# A nanobody on the helical face of a bacterial HEPN protein

The surface covered by the nanobody was mostly helical, with a patch of valines and tyrosines, a scattering of charged side chains and a loop bearing acidic residues. It belonged to a bacterial HEPN domain-containing protein.

Target sequence: MPAFHEHIAKAQSIERALMNLDDQNADLWDWIAVVAFYAALHWVDAFLATLGRHPLNHRSRGQLVAILPIYGDYVELYVLSRQARYDAGHLERDEAMRARDFLLPQIRQWVQRQISGVP

Starting nanobody: DVQLVESGGGLVQPGGSLRLSCAASGDGFIPYKMGWYRQAPGKQRELVATISLSGFTNYADSVKGRFTISRDNAKNTVYLQMNSLRPEDTAVYYCNAAAVGVDFDYRRYWGQGTLVTVSS

Predicted complex (target, then binder):
């Protein structure tokens, strides 16, 4: 499954980049949330690829995720990433840390449990 | 769309308390994050507090320990309990919601504001 493995590799690459963003730098808090969301998106797409699904936009992915236990975490992370991209203000540090340190790990760990044993 | 209606503002003495409410009504969007901003005359609008649908809260440093945000998800209503009020808390307080629709459309909504005056 090339798409499955490509999504895993992409998610892991984004998580490595995320860990290099200085969380003491207020100018980076918005980016931390955006990057955390896209790492989670690729974890989700890796799982969906095991079901033969390949959503191309937020609407179709959101509909597929809506029946999964991670939906609440996914939408909260999505909202943080959109706020970071569209609002003139900045996220607070605690919000960026929630995206990186709680919401993304919750989604990653759930996906990892679902895909354990996939070659 | 969502409409936000604030209430609870008024005149209060320093050291007093007020409780603001903001009800979100409408359909098509869920207010995943709600909060309060304030604007004093001649100043920029500033964050006061936010609360997510899951209950995660965030506060401006200037209000920590004095203000408490909460929400009732069944009513889509957010509350701000303001204790130990100071003259510098005088402002118009605006309710805000970050909401997502069924198409994953992201929207921000603002209330009309409620005036809080802290004066002896």
């Amino acid at each position: 499954m090339p798409a499955f493995h490509e999504h895993i590799a992409k998610a892991q690459s984004i998580e490595r980049a995320l860990m290099n963003l200085d969380d003491q730098n207020a100018d980076l808090w918005d980016w931390i949330a955006v990057v955390a969301f896209y790492a989670a998106l690729h974890w989700v797409d890796a799982f969906l690829a095991t079901l033969g699904r390949h959503p191309l936009n937020h609407r179709s992915r959101g509909q597929l995720v809506a029946i999964l236990p991670i939906y609440g975490d996914y939408v909260e992370l999505y909202v943080l990433s959109r706020q970071a991209r569209y609002d003139a203000g900045h996220l607070e540090r605690d919000e960026a840390m929630r995206a990186r340190d709680f919401l993304l790990p919750q989604i990653r760990q759930w996906v990892q449990r679902q895909i354990s044993g996939v070659p | 769309d969502v409409q936000l209606v604030e209430s609870g503002g008024g005149l209060v003495q320093p050291g007093g308390s007020l409780r603001l409410s903001c009800a979100a009504s409408g359909d098509g969007f869920i207010p995943y994050k709600m909060g309060w901003y304030r604007q004093a005359p001649g100043k920029q609008r500033e964050l006061v507090a936010t609360i997510s649908l899951s209950g995660f809260t965030n506060y401006a440093d200037s209000v920590k320990g004095r203000f408490t945000i909460s929400r009732d998800n069944a009513k889509n209503t957010v509350y701000l309990q303001m204790n130990s009020l100071r003259p510098e808390d005088t402002a118009v307080y605006y309710c805000n919601a970050a909401a997502v629709g069924v198409d994953f459309d992201y929207r921000r909504y603002w209330g009309q504001g409620t005036l809080v005056t802290v004066s002896s």

Residues were numbered sequentially along each chain, without an antibody scheme. Every structure and every verdict on binding was computed, and none was measured.

At the start, CDR1 reached the target's Val75, Gln83 and Glu95, while CDR2 met Glu76 and the stretch from Glu92 to Arg98. CDR3 extended across the target from His58 to Asp87. In each round, a script made one or more swaps in the running best.

## CDR1 and CDR3 against helix and loop

Round 1 paired Y32V in CDR1 with F104S in CDR3, and the modelled likelihood of binding stayed about the same. Val32 kept the tyrosine's contact with target Val75 and added Glu76 and Val79. Ser104 held on to target His58 and Tyr78, gaining a hydrogen bond to the His58 backbone, but gave up Gly62, Tyr71, Tyr74 and Val75. Binder Ser52 also gained a hydrogen bond to target Glu76. Gains may have offset losses, and neither swap was kept.

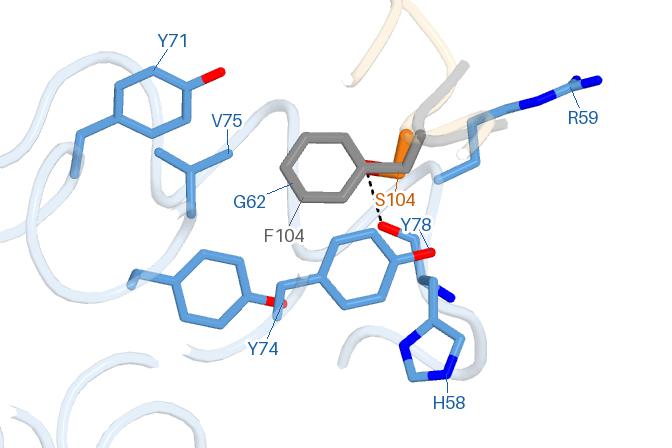
F104S near target His58, Val75 and Tyr78, with the old side chain gray, the new one orange and the target's residues blue. Throughout, dashed lines are the polar contacts of just the one model drawn; the text follows the consensus of the predictions, so the two can differ.

Round 2 tried Y32W alone, which was about as likely to bind as the start, by the model. The larger ring spread beyond target Val75 to Tyr71, Gly72 and Val79. Covering more surface brought no evident benefit, and the starting design stayed.

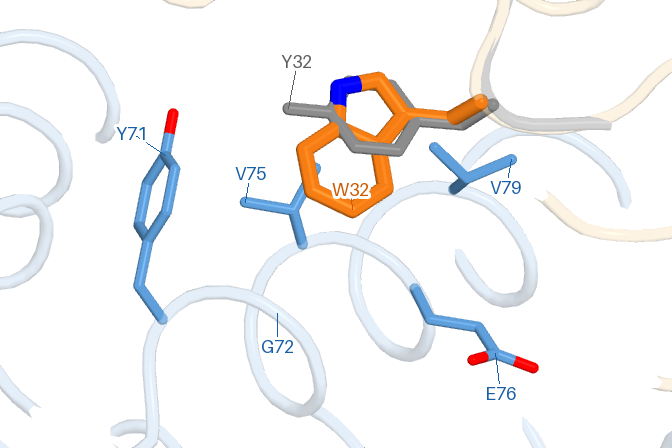
Y32W beside target Tyr71, Gly72, Val75 and Val79.

In round 3, Y32K with Y106E in CDR3 made the nanobody far less likely to bind, by the model. Tyr32 had rested on target Val75, while Tyr106 had lain against target Arg82 and Tyr86 and hydrogen-bonded to Asp87. The variant could not be placed reliably and was dropped. Charges were plausibly poor substitutes for packed rings, though either swap could have been responsible.

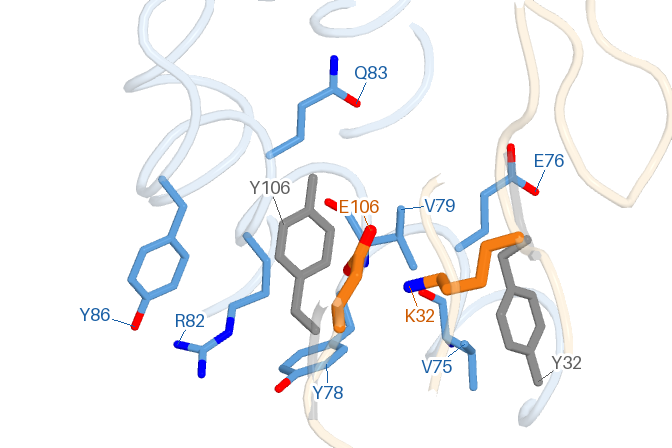
Y106E and Y32K, laid onto the earlier design's pose, with target Val75, Arg82 and Tyr86.

Round 4 combined Y32W with R108E in CDR3, and the model found the pair more likely to bind. Trp32 made the same contacts as in round 2. Arg108 had formed a salt bridge with target Asp87, whereas Glu108 lay along Tyr86, Asp87 and Ala88 and hydrogen-bonded to the backbone of the latter two. Binder framework residues Tyr37, Arg45 and Trp110 also reached this loop, while Phe104 lost target Tyr71.

Since Y32W alone had changed little, the gain pointed to R108E, at least alongside Trp32. A carboxylate can accept hydrogen bonds from backbone amides, which may have outweighed repulsion from Asp87. Both swaps entered the running best.

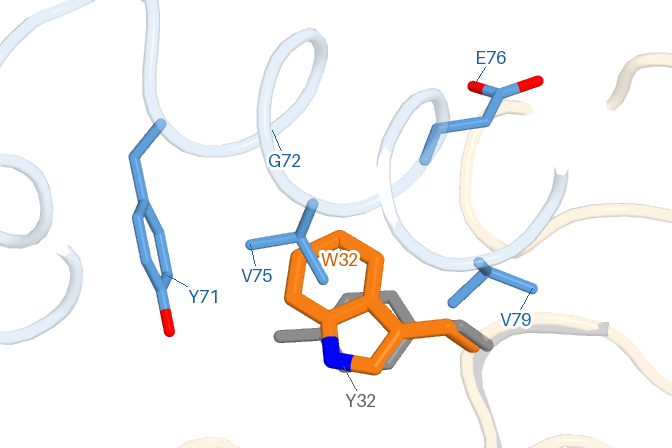
Y32W with target Tyr71, Gly72, Val75, Glu76 and Val79.

## Around the target's Glu76 and Glu95

With S52A in CDR2, round 5 produced a design more likely to bind, by the model, and the swap was carried forward. Serine and alanine each only grazed target Glu76, so the contacts did not explain the gain.

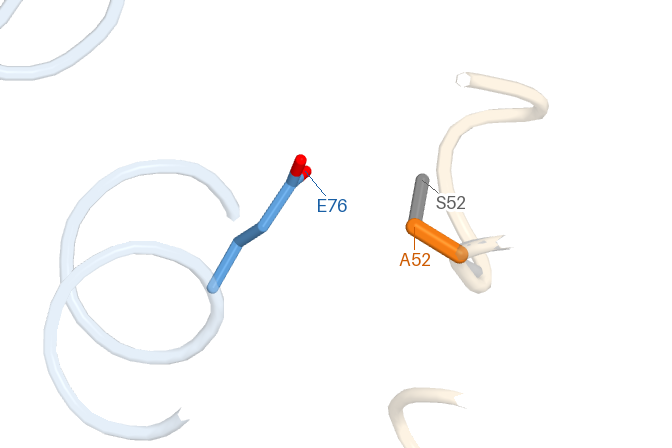
S52A beside target Glu76.

Round 6 introduced W32L and Y106V, and predicted binding became far less likely. In the running best, Trp32 had covered the target's Val75 patch, and Tyr106 had touched target Tyr78, Val79, Arg82 and Tyr86. No dependable pose emerged with the smaller aliphatic side chains, and both were discarded. As in round 3, Tyr106 had been replaced, but not alone.

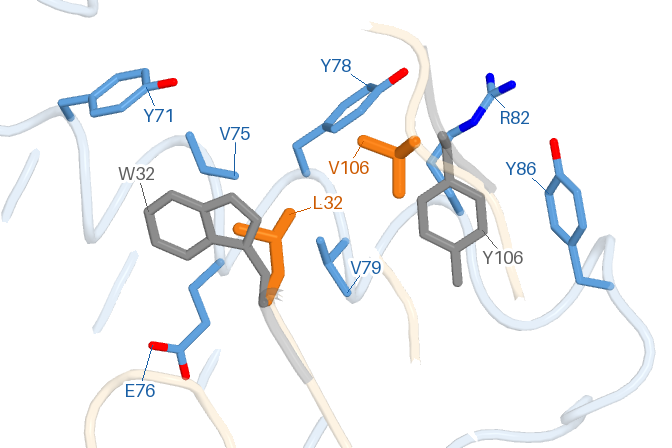
W32L and Y106V, laid onto the earlier design's pose, with target Val75, Val79, Arg82 and Tyr86.

W32Q, in round 7, left the modelled chance of binding essentially unchanged and was not adopted. Glutamine retained target Val75 and Val79 and exchanged Tyr71 and Gly72 for Glu76. Binder Lys33 lost target Val79, and Tyr106 traded target Tyr78 for Gln83. Position 32 apparently did not require an aromatic ring.

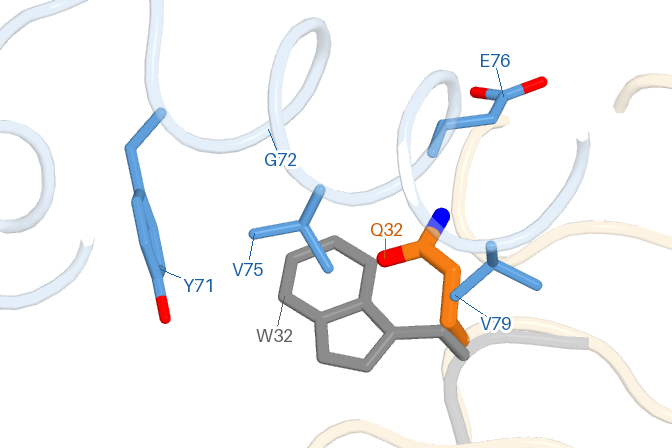
W32Q with target Tyr71, Val75, Glu76 and Val79.

Round 8 made the CDR2 swap F56W, which the model judged about equally likely to bind. Tryptophan lay against target Asp94, Glu95 and Arg98, as phenylalanine had, suggesting that either flat ring suited these side chains. Binder Asn58 lost target Glu92, and Tyr106 lost target Tyr78. The running best kept Phe56.

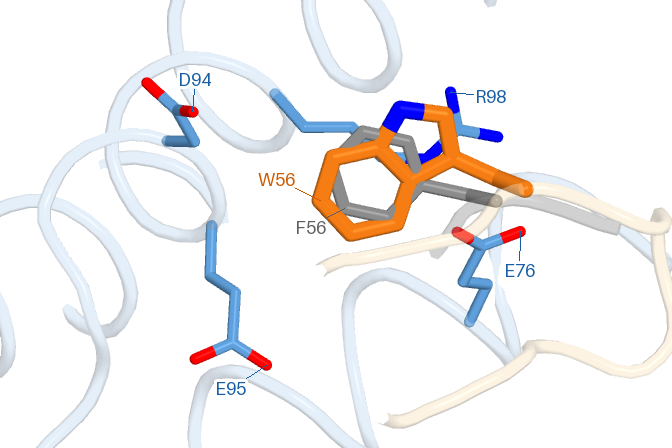
F56W against target Asp94, Glu95 and Arg98.

After A52K in round 9, the design was far less likely to bind, by the model. Alanine had only brushed target Glu76, and the lysine variant found no reliable pose. Although nearby acids might seem to invite a positive charge, the site probably lacked room for a long side chain. Ala52 stayed.

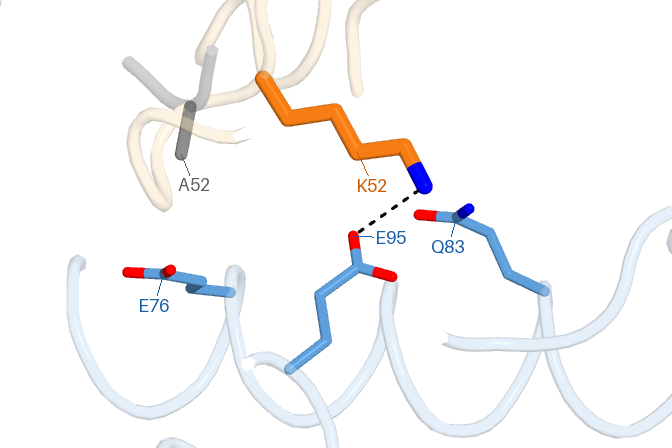
A52K with target Glu76, Gln83 and Glu95.

Round 10 placed T50Y in CDR2, and the predicted likelihood of binding fell sharply. Threonine had scarcely reached target Glu95, whereas tyrosine pressed against it and formed a hydrogen bond. Elsewhere, binder Tyr106 lost target Tyr78. These contacts did not account for so large a fall, though the ring may have crowded the interface. The swap was dropped.

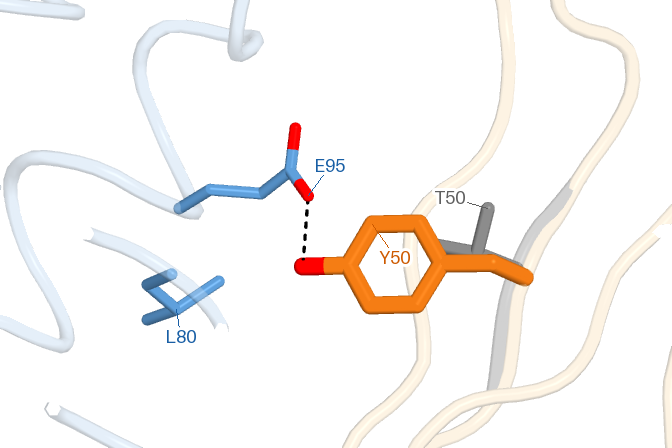
T50Y near target Leu80 and Glu95.

## Nonpolar side chains of CDR3 and CDR2

V100L in CDR3, the swap of round 11, made binding less likely, by the model. Valine had sat on target Val75 and Tyr78, while leucine met Tyr78 and Val79. Binder Lys33 and Tyr106 both lost target Val79, and Tyr106 also lost Tyr78. The longer side chain seemed to displace its neighbors, despite new contacts from binder Phe104 and Tyr106 to target Tyr71 and Gln83, respectively. Val100 remained.

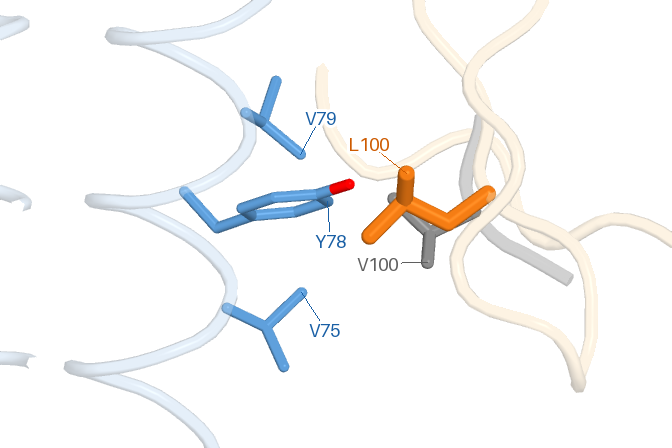
V100L with target Val75, Tyr78 and Val79.

Round 12 tested F56I, which the model rated far less likely to bind. Isoleucine kept target Arg98 but lost Asp94 and Glu95. Binder Ser54 also lost its hydrogen bonds to target Glu76 and Arg98, and Lys33 parted from target Val79. A branched side chain apparently could not replace the ring's broad face, and the swap was set aside.

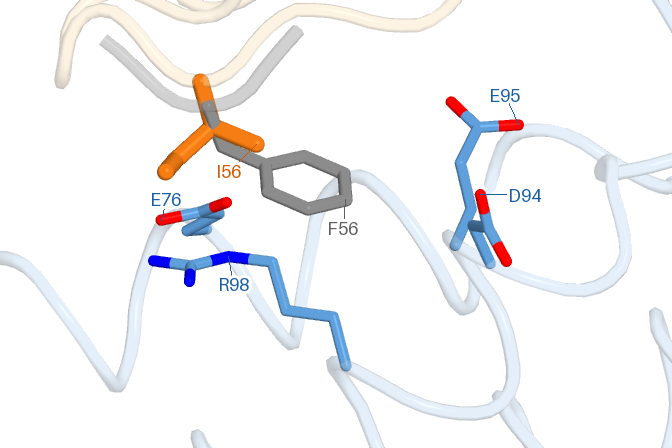
F56I with target Glu76, Asp94, Glu95 and Arg98.

In round 13, F56Q left the nanobody far less likely to bind, by the model. Phenylalanine had spanned target Asp94, Glu95 and Arg98, but the glutamine variant had no trustworthy placement and was discarded. Taken with the tryptophan and isoleucine results, this suggested that the patch favored an aromatic face despite its charges.

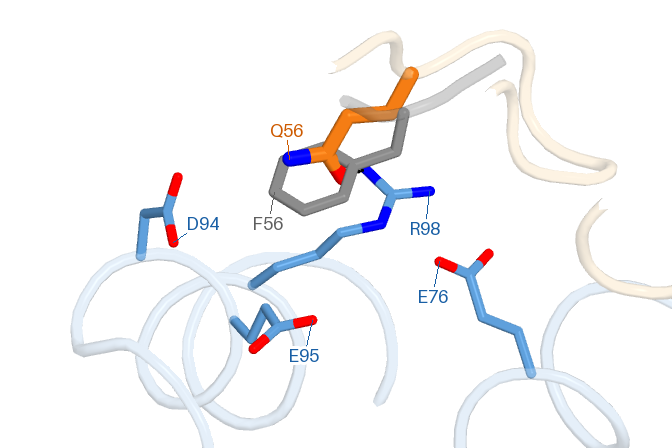
F56Q near target Asp94, Glu95 and Arg98.

Round 14 joined F56Y to Y106S, and the computed chance of binding dropped steeply. Phe56 had covered the target's Glu95 patch, and Tyr106 the stretch from target Tyr78 to Tyr86. The variant gave no convincing pose and was not kept. Because tyrosine preserved a ring at position 56, suspicion fell more on Y106S, although the swaps were not separated.

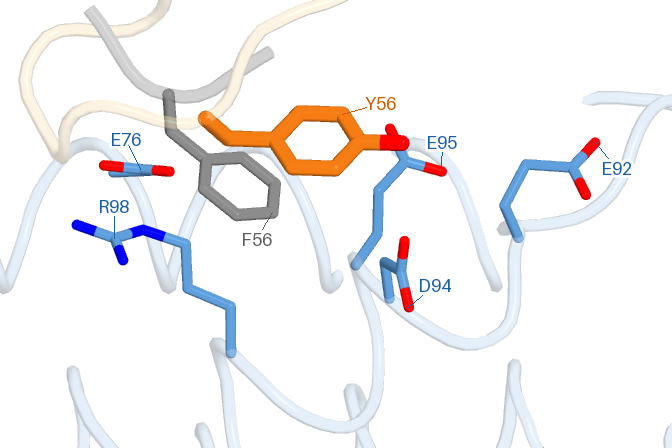
F56Y with target Glu92, Asp94, Glu95 and Arg98.

## Polar side chains of CDR1 and CDR2

Round 15 brought T57R to CDR2, with no appreciable change in the modelled likelihood of binding. Neither side chain made lasting contact with the target, so the added charge presumably had no partner. Thr57 was retained.

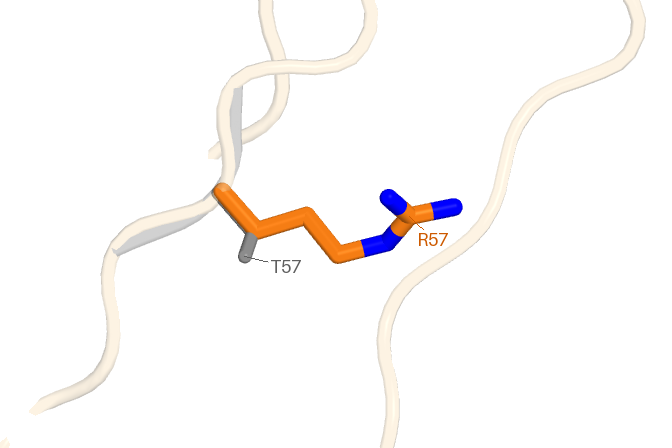
T57R, with no target residue close enough to be drawn.

W32Y and K33R, made together in CDR1 in round 16, were far less likely to bind, by the model. Tyr32 touched only target Val75 out of the patch that tryptophan had covered. Arg33 preserved lysine's contact with target Val79, hydrogen bond to Gln83 and salt bridge with Glu95, and also leaned on Gln83.

Binder Asn96 and Glu108 gained hydrogen bonds to target Gln83. However, Phe104 lost its backbone hydrogen bond to target Tyr78, Glu108 lost target Tyr86, and Trp110 lost target Asp87. The bulkier arginine may have shifted CDR3, but its effect was not isolated. Neither swap was kept.

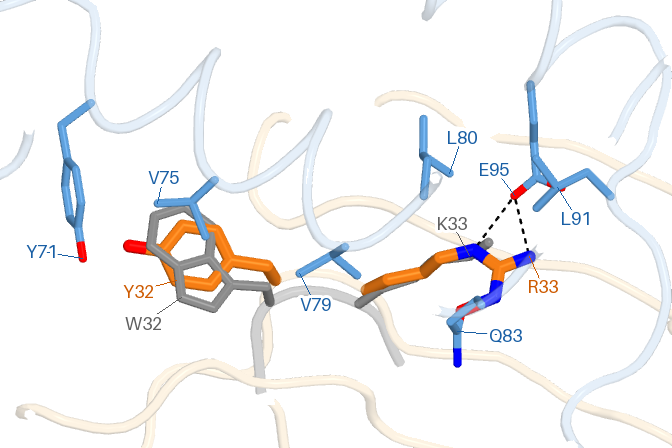
K33R and W32Y with target Val75, Val79, Gln83 and Glu95.

Round 17 made N58S in CDR2, and the result was more likely to bind, by the model. Asparagine had rested on target Glu92 and Glu95. Serine kept Glu95, gave up Glu92 and hydrogen-bonded to Asp94, while binder Tyr106 lost target Tyr78. The short hydroxyl side chain plausibly met the carboxylate at a better distance, and the swap joined the running best.

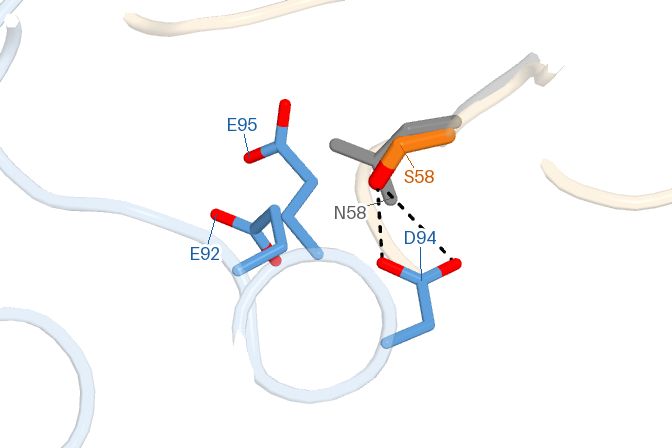
N58S beside target Glu92, Asp94 and Glu95.

Round 18 combined S54N in CDR2 with Y106F, making predicted binding far less likely. Ser54 had hydrogen-bonded to target Glu76 and Arg98, and Tyr106 had lain on target Val79, Arg82 and Tyr86. The variant could not be positioned with confidence and was dropped. Both swaps looked conservative, but the longer amide, the missing tyrosine hydroxyl or both could have mattered.

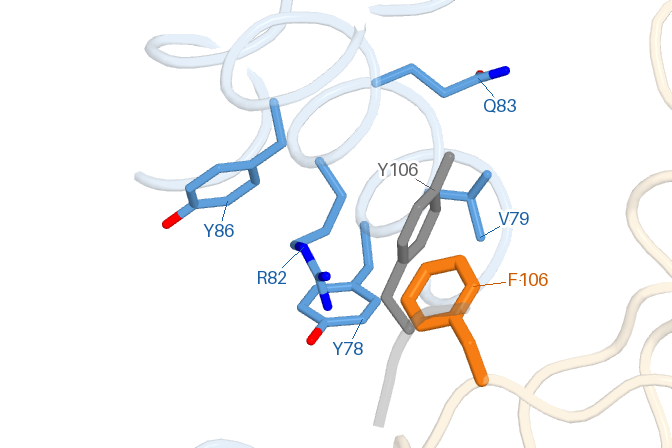
Y106F with target Val79, Arg82 and Tyr86.

## The interface as a whole

The overall best was the design from round 17, carrying Y32W, S52A, N58S and R108E. By the model, it was far more likely to bind than the start, and its interface was predicted with confidence.

Final nanobody: DVQLVESGGGLVQPGGSLRLSCAASGDGFIPWKMGWYRQAPGKQRELVATIALSGFTSYADSVKGRFTISRDNAKNTVYLQMNSLRPEDTAVYYCNAAAVGVDFDYREYWGQGTLVTVSS

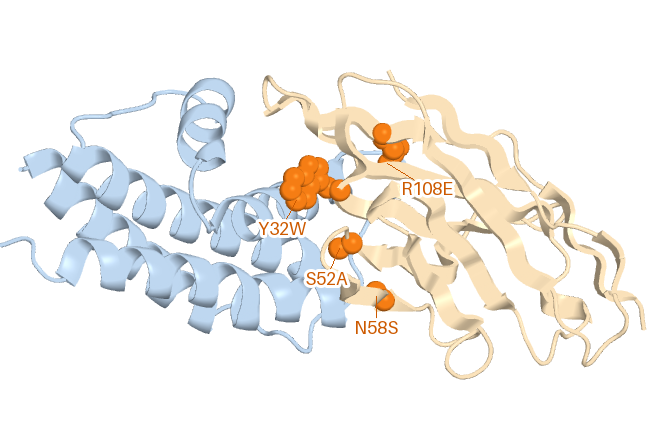
The whole final complex, with the target pale blue, the binder pale orange and the side chains that differ from the start as orange spheres.

In CDR2, the predictions favored phenylalanine or tryptophan at position 56, lying across target Asp94, Glu95 and Arg98. Around it they favored small side chains: Ala52 beside target Glu76, and Thr50 and Ser58 hydrogen-bonding to target Glu95 and Asp94. Binder Ser54 and Lys33 supplied further polar links, though neither was swapped alone.

In CDR3, they favored compact Val100 on target Val75 and Tyr78, and Glu108 against the backbone of target Asp87 and Ala88. Tyr106 appeared worth preserving, since every variant lacking it fared far worse, although each carried another swap. Binder positions 32 and 57 tolerated some change, as did Phe104 in its one paired test, despite its broad contacts.

The predictions argued against bulk at binder positions 50 and 52, a longer side chain at 100, and removing the ring at 56. Charge matching alone was a poor guide, since the favored design placed an aromatic ring on charged residues and a glutamate beside an aspartate.